Questions and answers on an antibody for the bacterial protein UPF0235 A2V83_08470

What does an antibody need in order to hold an arginine that stands out on a protein's surface? That arginine is the most distinctive feature of the site discussed here. It lies in a loop of UPF0235 protein A2V83_08470, a bacterial protein, with a glutamate beside it and two more arginines nearby on strands.

What is the target's sequence? The chain used here, which may be one domain of the protein, reads: MTDEGGFLRETREGVLLTVHVQPRASRDEIAGLHGDALKIRLKALPASGEANAALLRFLSKRLKTPLAAISMRSGASSRRKTVLVLGIKPEEVRARLQGSSSVNG

What is the starting binder? It is an antibody Fv, a heavy-chain variable domain paired with a light-chain one: VH: QVQLQQPGAELVQPGTSVRLSCKASGYDITKYFMHWVKQRPGQGLEWIGEILAELGKLNYNEKFKTKATLTVDKSSSTAYMQLSSLTSEDSAVYYCTRTKRGPAGLDYWGQGTLVTVSA VL: DIQMTQSPASLSASVGETVTITCRASGNIYDFLAWYQQKQGKSPQLLVYNANKLADGVPSRFSGSESGTQYSLKINSLQPEDFGSYYCQHLLEAPLTFGSGTKLELK

Predicted structure:
Amino acid sequence: MTDEGGFLRETREGVLLTVHVQPRASRDEIAGLHGDALKIRLKALPASGEANAALLRFLSKRLKTPLAAISMRSGASSRRKTVLVLGIKPEEVRARLQGSSSVNG
Amino acid sequence: QVQLQQPGAELVQPGTSVRLSCKASGYDITKYFMHWVKQRPGQGLEWIGEILAELGKLNYNEKFKTKATLTVDKSSSTAYMQLSSLTSEDSAVYYCTRTKRGPAGLDYWGQGTLVTVSA
Amino acid sequence: DIQMTQSPASLSASVGETVTITCRASGNIYDFLAWYQQKQGKSPQLLVYNANKLADGVPSRFSGSESGTQYSLKINSLQPEDFGSYYCQHLLEAPLTFGSGTKLELK
């Protein structure tokens, strides 16, 4: 059975997310797909450390997962990144990405 | 000092079951995945499965899903693997080994139990 | 299931030589890869995890590297204690498949 999301891969402990990061955005948001990657816009500047930290915080909030359970696997200096999220299943990720829009800041 | 202790050998008859033990010391057995690995004489390593007792998490190699049953007894700090319906193909050394949560490798290994299924 | 194609199956080398063992994963394993050493009659021992991180106590003459789905273990300046069998393993998803092994022999 294949993972239907393209950007999600189930692992033994959680999920790998493939993301495409667009920094210097007007707000932090999920902006659809970039190829097989989830497109995420971030206000943070493109310096590797700043944008990477902002990505992990954004995902922590959106997936309701502690920041300590989220880590960068690859792509620290690249727009295309892979992020490991522990303790979560693909269907749970899809539900939270699909239904978890912030309408209040 | 982390140690995983296994009995050295088990001689068993075909068609029976055996329960292999792996006693952990020097850490909380429930906080780490315990893995089991098979190695037939002169052959490579074959992953059987893993268990994380804290969360009740089990992952099996499908090849072994009906052959092996993994459990952990926290009170004795011992992991167990039961092998059922033994055949000569089950004659091998069986290792227990652990990994922490998150990105890691199998960092501590037992000495292995040699299971011999007599013909 | 992700397969690990390990090569070579056996390798003869002298003390002081540099050798490289490779594993190719049949799909992306996102650097969830470990290398193990097993001496005759002993348990395996972890050498490398996450493709390129040395386990504690492993000599710096060992190194791991990655390129796409190909992973390499390099041993600089072989020592007598380095002869034995070597295995890779992916740890992405069950089954956590090992490579078939490389037997490293003196001469």

How are residues numbered, and how far can the answers be trusted? Numbers simply count along each chain as shown. Any binding effect described below is a computer's prediction, and the structures are computed too; nothing has been measured.

Where does the starting design touch the target? The outstanding arginine is target Arg12, in a loop with target Thr11 and Glu13. Heavy-chain Glu50 forms a salt bridge with Arg12, while heavy-chain Phe33 rests against Arg12 and Glu13. Heavy-chain Arg101 pairs its charge with Glu13. On the other side, light-chain Glu93 forms a salt bridge with target Arg9, and light-chain Phe32 lies against target Leu16, Arg73 and Leu84. Each variant below is compared with the incumbent, meaning the best design so far.

1. Say whether heavy-chain R101Y together with light-chain L96F helps or hurts the binder's binding to the target. Hurts, and by a large predicted margin, so the incumbent stays. Arg101 sits in CDR-H3, where it touches target Glu13 and forms a salt bridge with it. Leu96 sits in CDR-L3 and rests against target Arg12. With both substitutions in place, the model no longer settles on a trustworthy arrangement, so the new side chains' contacts cannot be read. Tyrosine has no positive charge to offer Glu13, which may be part of the reason. Still, the two changes come together, and neither can be given the blame alone.

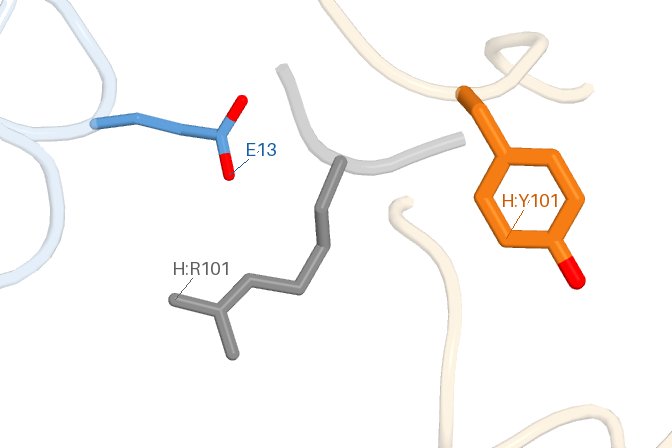
Close-up of heavy-chain R101Y laid onto the earlier design's pose, with the old side chain in gray, the new one in orange and target Glu13 in blue. In every panel, a dashed line is a polar contact in that particular model; the discussion ignores those that don't recur across predictions.

2. Would heavy-chain F33W, paired with light-chain L96E, hurt how this binder sticks to the target? Yes, it's predicted to hurt, and badly; the incumbent is unchanged. Phe33, in CDR-H1, lies against target Arg12 and Glu13, and Leu96 again covers part of Arg12. The variant yields no dependable placement for either new residue. Tryptophan is larger than phenylalanine and may not fit the same space. Glutamate might have been expected to suit an arginine, yet any such benefit does not show in the outcome. As a pair, the substitutions leave their separate effects unknown.

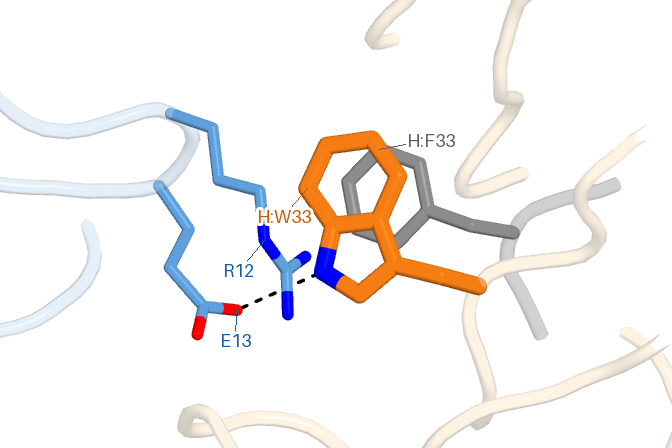
Close-up of heavy-chain F33W, with target Arg12 and Glu13 drawn.

3. Does heavy-chain E50Y reduce the binder's affinity for the target? Yes, affinity is predicted to fall sharply, and the incumbent keeps its place. Glu50 is in CDR-H2, and its side chain forms a salt bridge with target Arg12. With tyrosine there, the model cannot commit to a binding arrangement. This substitution stands alone, so the loss belongs to it. The likely reason is charge: tyrosine is neutral and cannot replace the salt bridge that glutamate makes with a positively charged arginine.

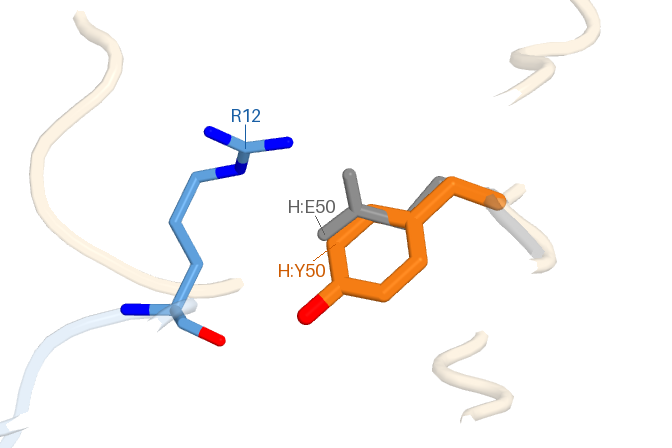
Close-up of heavy-chain E50Y laid onto the earlier design's pose, with target Arg12 drawn.

4. Is heavy-chain E50K an upgrade over the incumbent for binding? No, it's a steep downgrade by prediction, and it is not carried forward. The position is the same one in CDR-H2, where Glu50 pairs with target Arg12. Lysine reverses the charge, and the modelled complex again loses any reliable arrangement. Two positive charges repel, so lysine probably works against Arg12 where glutamate attracts it. Tyrosine and lysine differ greatly, but both lack the negative charge, and both are predicted to fail heavily here.

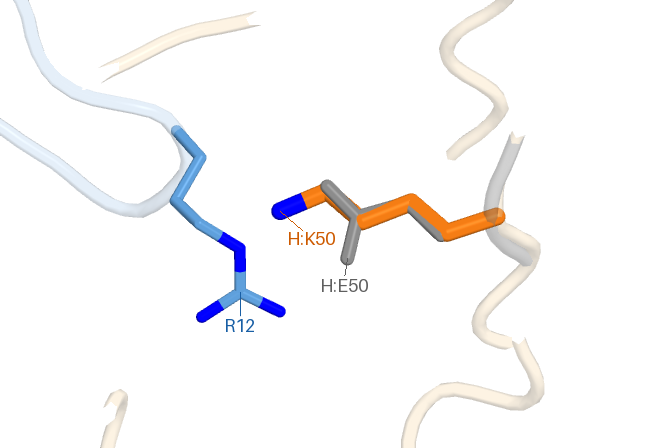
Close-up of heavy-chain E50K laid onto the earlier design's pose, with target Arg12 drawn.

5. Say whether heavy-chain F33Y helps or hurts the binder's binding to the target. Helps, with a large predicted gain, and the variant becomes the new incumbent. In CDR-H1, Phe33 touches target Arg12 and Glu13. Tyr33 keeps the contact with Glu13 and adds a hydrogen bond to it, while its contact with Arg12 is no longer listed. Elsewhere, heavy-chain Pro103 now meets target Arg73 and light-chain Tyr30 meets target Arg9, though light-chain Asp31 loses a backbone hydrogen bond to Arg73. A plausible reason is that tyrosine stays aromatic while gaining a hydroxyl, which gives it a polar partner in Glu13. F33Y is carried forward.

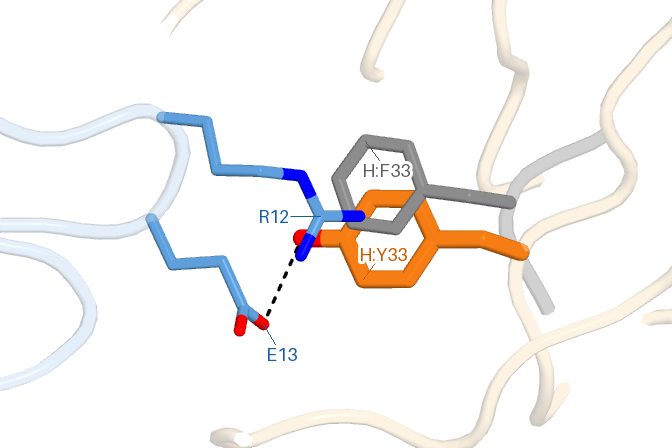
Close-up of heavy-chain F33Y, with target Arg12 and Glu13 drawn.

6. Would light-chain N50L hurt how this binder sticks to the target? Yes, the prediction is a heavy loss, so the incumbent remains the design with Tyr33. Asn50 lies in CDR-L2 and makes a hydrogen bond to target Arg73. Leu50 still leans against Arg73, but the hydrogen bond is gone. Two heavy-chain contacts vanish as well: the hydrogen bond from Tyr33 to target Glu13, and the contact between Pro103 and Arg73. The inference is that an arginine is better served here by a polar side chain than by a greasy one of similar size.

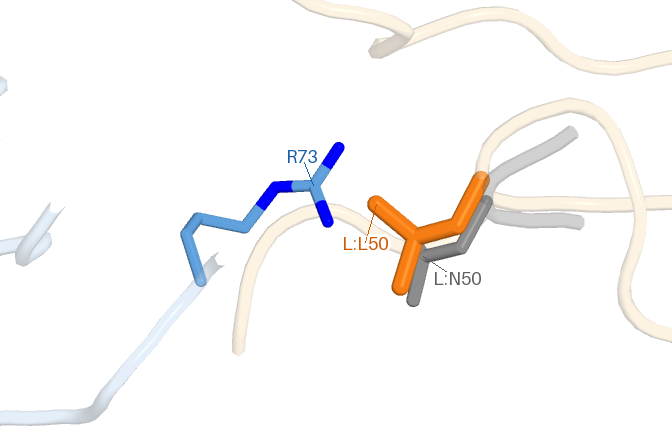
Close-up of light-chain N50L, with target Arg73 drawn.

7. Does light-chain A94K reduce the binder's affinity for the target? Yes, affinity is predicted to drop a long way, and the incumbent stands. Ala94 belongs to CDR-L3 but has no steady contact with the target in this design. Once lysine replaces it, the model offers no arrangement worth relying on. Since alanine was doing nothing visible at the interface, the contacts do not explain why the change should cost so much.

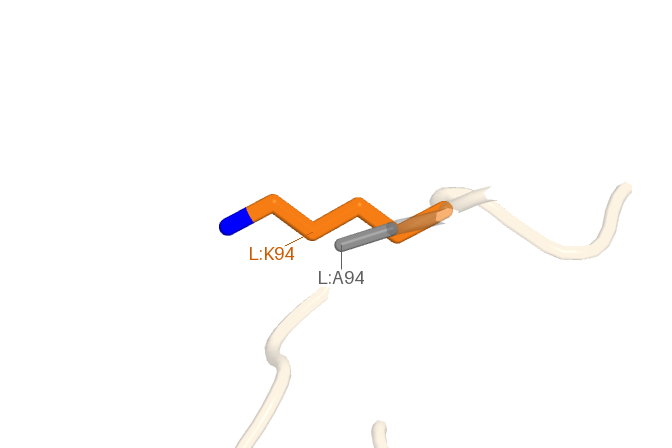
Close-up of light-chain A94K, where no target residue is close enough to be drawn.

8. Is the combination of heavy-chain T99S and P103M an upgrade over the incumbent for binding? Yes, it's a predicted upgrade, of clear but not dramatic size, and both substitutions are carried forward. Both residues are in CDR-H3. Position 99 only grazes target Arg12, whether it is threonine or serine. Position 103 changes more: Pro103 touches target Arg73 and Leu84, whereas Met103 touches Thr11, Glu13 and Leu84, and its backbone hydrogen-bonds to Glu13. Around it, heavy-chain Glu50 gains closer contact with Arg12, the backbone of heavy-chain Gly102 gains a hydrogen bond to Arg73, and light-chain Asp31 gains a salt bridge with Arg73. Light-chain Tyr30 loses its backbone hydrogen bond to Arg73. Methionine's long, nonpolar side chain may suit Leu84, but the two changes were never separated, so the gain belongs to the pair.

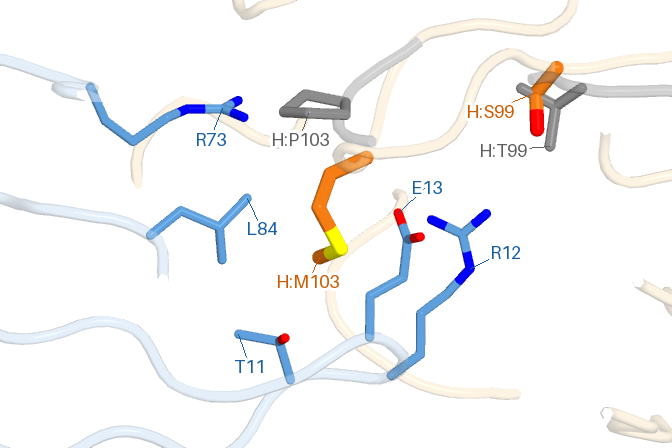
Close-up of heavy-chain P103M and T99S, with target Thr11, Arg12, Glu13, Arg73 and Leu84 drawn.

9. Say whether light-chain E93Y helps or hurts the binder's binding to the target. Hurts, with a large predicted loss, and the incumbent is kept. Glu93, in CDR-L3, forms a salt bridge with target Arg9. Tyr93 makes no such pairing and merely brushes target Arg12. Two contacts with target Arg73 disappear too: the backbone hydrogen bond from heavy-chain Gly102 and the salt bridge from light-chain Asp31. Loss of the negative charge facing Arg9 is the likeliest cause, since tyrosine is neutral.

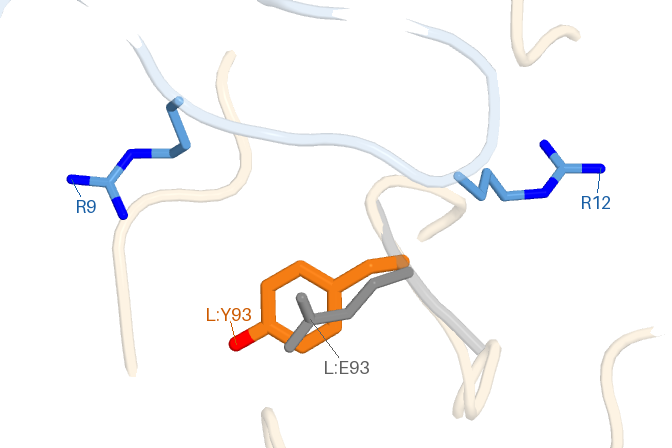
Close-up of light-chain E93Y, with target Arg9 and Arg12 drawn.

10. Would light-chain L91E hurt how this binder sticks to the target? Yes, it's predicted to hurt, by a plain margin rather than a huge one, and the incumbent does not change. Leu91 is in CDR-L3, and its backbone hydrogen-bonds to target Arg12. Glu91 keeps that bond and adds a salt bridge with the same arginine. On contacts alone this looks like a gain, so they do not explain the result. The lesson is modest: an extra salt bridge in a model does not guarantee a better prediction.

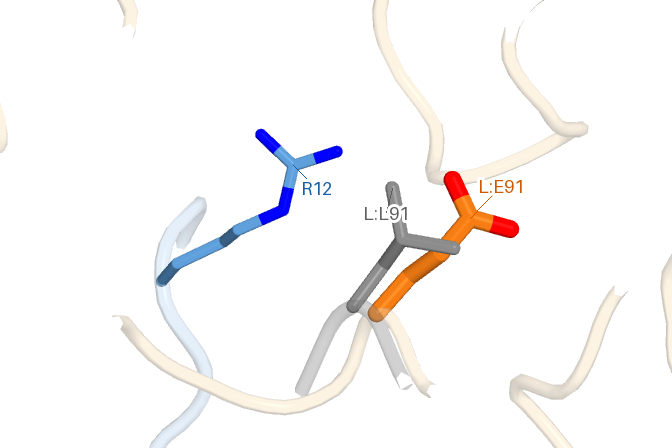
Close-up of light-chain L91E, with target Arg12 drawn.

11. Does heavy-chain G102P reduce the binder's affinity for the target? Yes, affinity is predicted to fall severely, and the incumbent holds. Gly102 sits in CDR-H3 and works through its backbone, which hydrogen-bonds to target Glu13 and Arg73. With proline, no believable arrangement emerges. Proline is more rigid than glycine and lacks the backbone hydrogen that glycine has, so it probably cannot fill the same role.

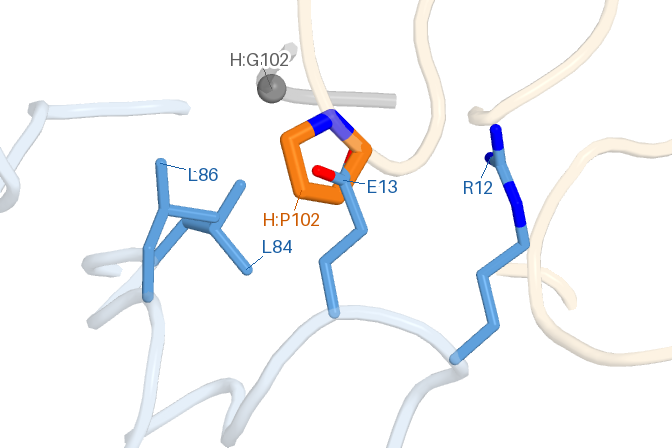
Close-up of heavy-chain G102P laid onto the earlier design's pose, with target Arg12, Glu13, Leu84 and Leu86 drawn.

12. Is light-chain L96Y an upgrade over the incumbent for binding? No, it's a marked downgrade by prediction, and Leu96 stays. This CDR-L3 residue rests against target Arg12. Tyrosine in its place leaves the model without a firm arrangement. Here position 96 changes alone, so the loss can be assigned to it. Tyrosine is bulkier and more polar than leucine, and either property could be the trouble.

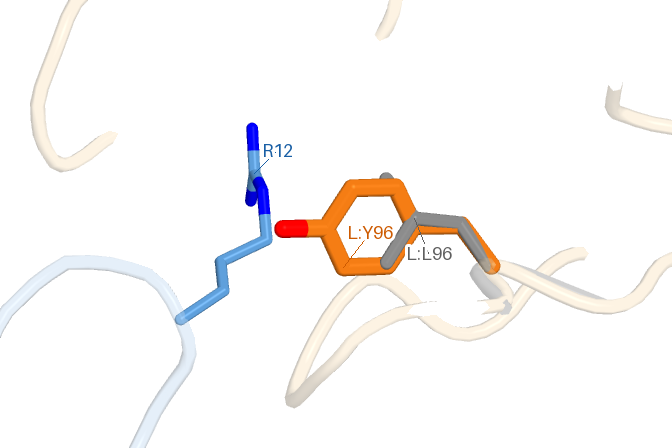
Close-up of light-chain L96Y laid onto the earlier design's pose, with target Arg12 drawn.

13. Say whether light-chain A94K helps or hurts the binder's binding to the target, now that the incumbent carries Tyr33, Ser99 and Met103. Helps, by a plain predicted margin, and the substitution is carried forward. In CDR-L3, Ala94 makes only glancing contact with target Arg12, and Lys94 does the same. No other contact is seen to change, so the contacts do not explain the gain. The same substitution was predicted to be very harmful before Ser99 and Met103 were present. Its effect therefore seems to depend on the surrounding design, and confidence in it should be limited.

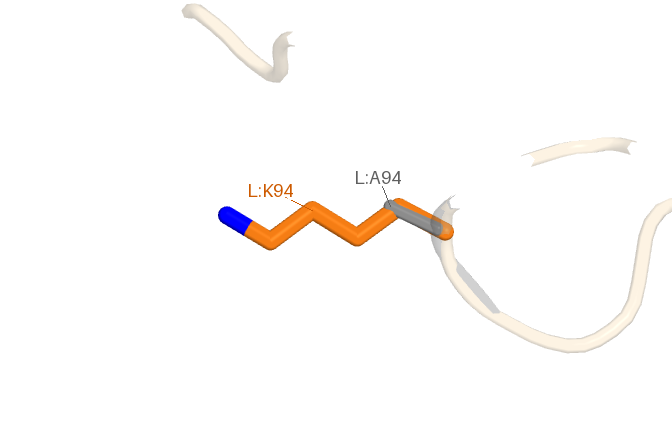
Close-up of light-chain A94K, where no target residue is close enough to be drawn.

14. Would heavy-chain H35Y, joined with heavy-chain G102I, hurt how this binder sticks to the target? Yes, a large loss is predicted, and the incumbent is untouched. His35, in CDR-H1, has only a marginal contact with target Arg12. Gly102, in CDR-H3, offers backbone hydrogen bonds to target Glu13 and Arg73. The variant gives no pose that can be trusted at either position. Isoleucine is far bulkier than glycine and may crowd this tight spot, but the paired change does not show which substitution does the damage.

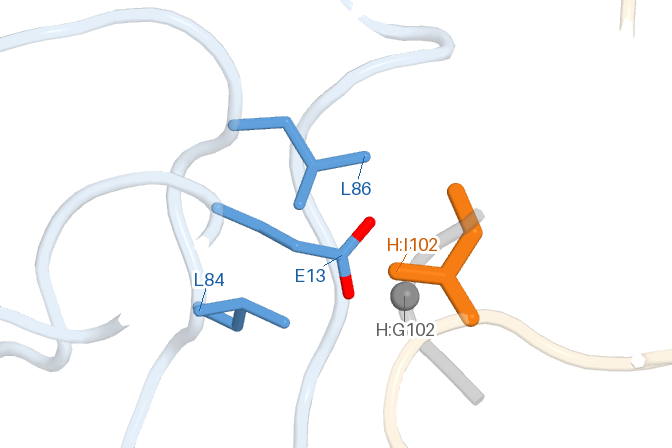
Close-up of heavy-chain G102I laid onto the earlier design's pose, with target Glu13, Leu84 and Leu86 drawn.

15. Does light-chain E93Y reduce the binder's affinity for the target when Lys94 sits next to it? Yes, affinity is predicted to decrease, this time plainly rather than drastically, and the incumbent keeps Glu93. The salt bridge with target Arg9 is lost again. Tyr93 instead lies against target Glu10 and Thr11. Light-chain Tyr30 and Leu92 pick up contacts with target Thr82 and Leu16 respectively, but both let go of Arg9, and heavy-chain Tyr33 loses its hydrogen bond to Glu13. As before, a neutral side chain probably cannot make up for the missing negative charge.

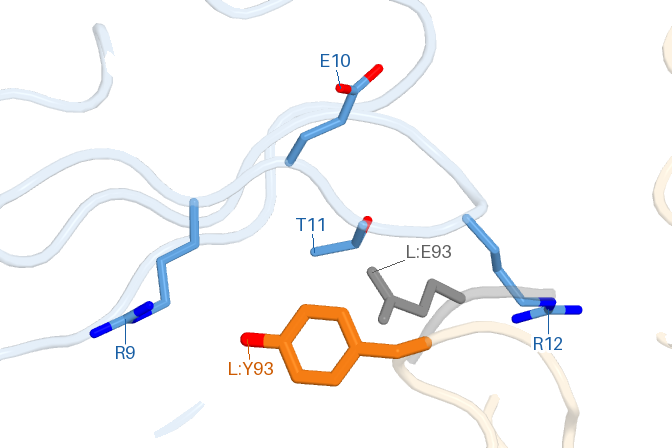
Close-up of light-chain E93Y, with target Arg9, Glu10, Thr11 and Arg12 drawn.

Which design comes out best? It is the one carrying heavy-chain F33Y, T99S and P103M with light-chain A94K. It is predicted to be far better than the starting design, and its modelled interface is a confident one. Its sequence is: VH: QVQLQQPGAELVQPGTSVRLSCKASGYDITKYYMHWVKQRPGQGLEWIGEILAELGKLNYNEKFKTKATLTVDKSSSTAYMQLSSLTSEDSAVYYCTRSKRGMAGLDYWGQGTLVTVSA VL: DIQMTQSPASLSASVGETVTITCRASGNIYDFLAWYQQKQGKSPQLLVYNANKLADGVPSRFSGSESGTQYSLKINSLQPEDFGSYYCQHLLEKPLTFGSGTKLELK

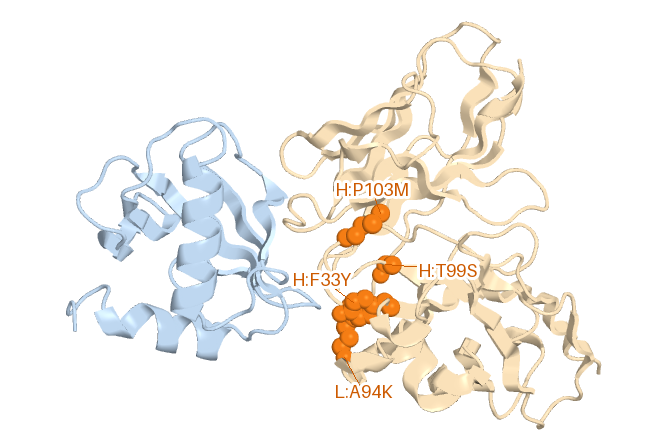
The whole final complex, with the target in pale blue, the binder in pale orange and the side chains that differ from the start shown as orange spheres.

What does this target want from a binder? Above all, the predictions favor negative charge facing its arginines. Heavy-chain Glu50 answers Arg12, and neither tyrosine nor lysine can stand in for it. Light-chain Glu93 answers Arg9, and tyrosine is predicted to be worse there in both designs that carry it. Light-chain Asp31 pairs with Arg73 in the final model, although that position was never varied. More negative charge is not automatically better, as light-chain L91E shows.

What else carries the interface? At heavy-chain position 33, the predictions favor an aromatic residue with a polar group, tyrosine, which can hydrogen-bond to Glu13; tryptophan did poorly, but only alongside another change. Light-chain position 50 favors a polar asparagine for Arg73 over leucine. Light-chain position 96 favors leucine against Arg12: tyrosine alone is predicted to be much worse, while phenylalanine and glutamate were tried only in combinations. Heavy-chain position 102 favors glycine, whose backbone serves Glu13 and Arg73; proline fails alone, and isoleucine fails in company.

What deserves caution? Methionine at heavy-chain position 103 looks favorable, but only together with Ser99. Lysine at light-chain position 94 is favored only in the later design, for no visible reason. The things to avoid, as far as these predictions go, are removing negative charge opposite Arg9 or Arg12, replacing the glycine at heavy-chain position 102, and assuming that a substitution will behave the same way in every design.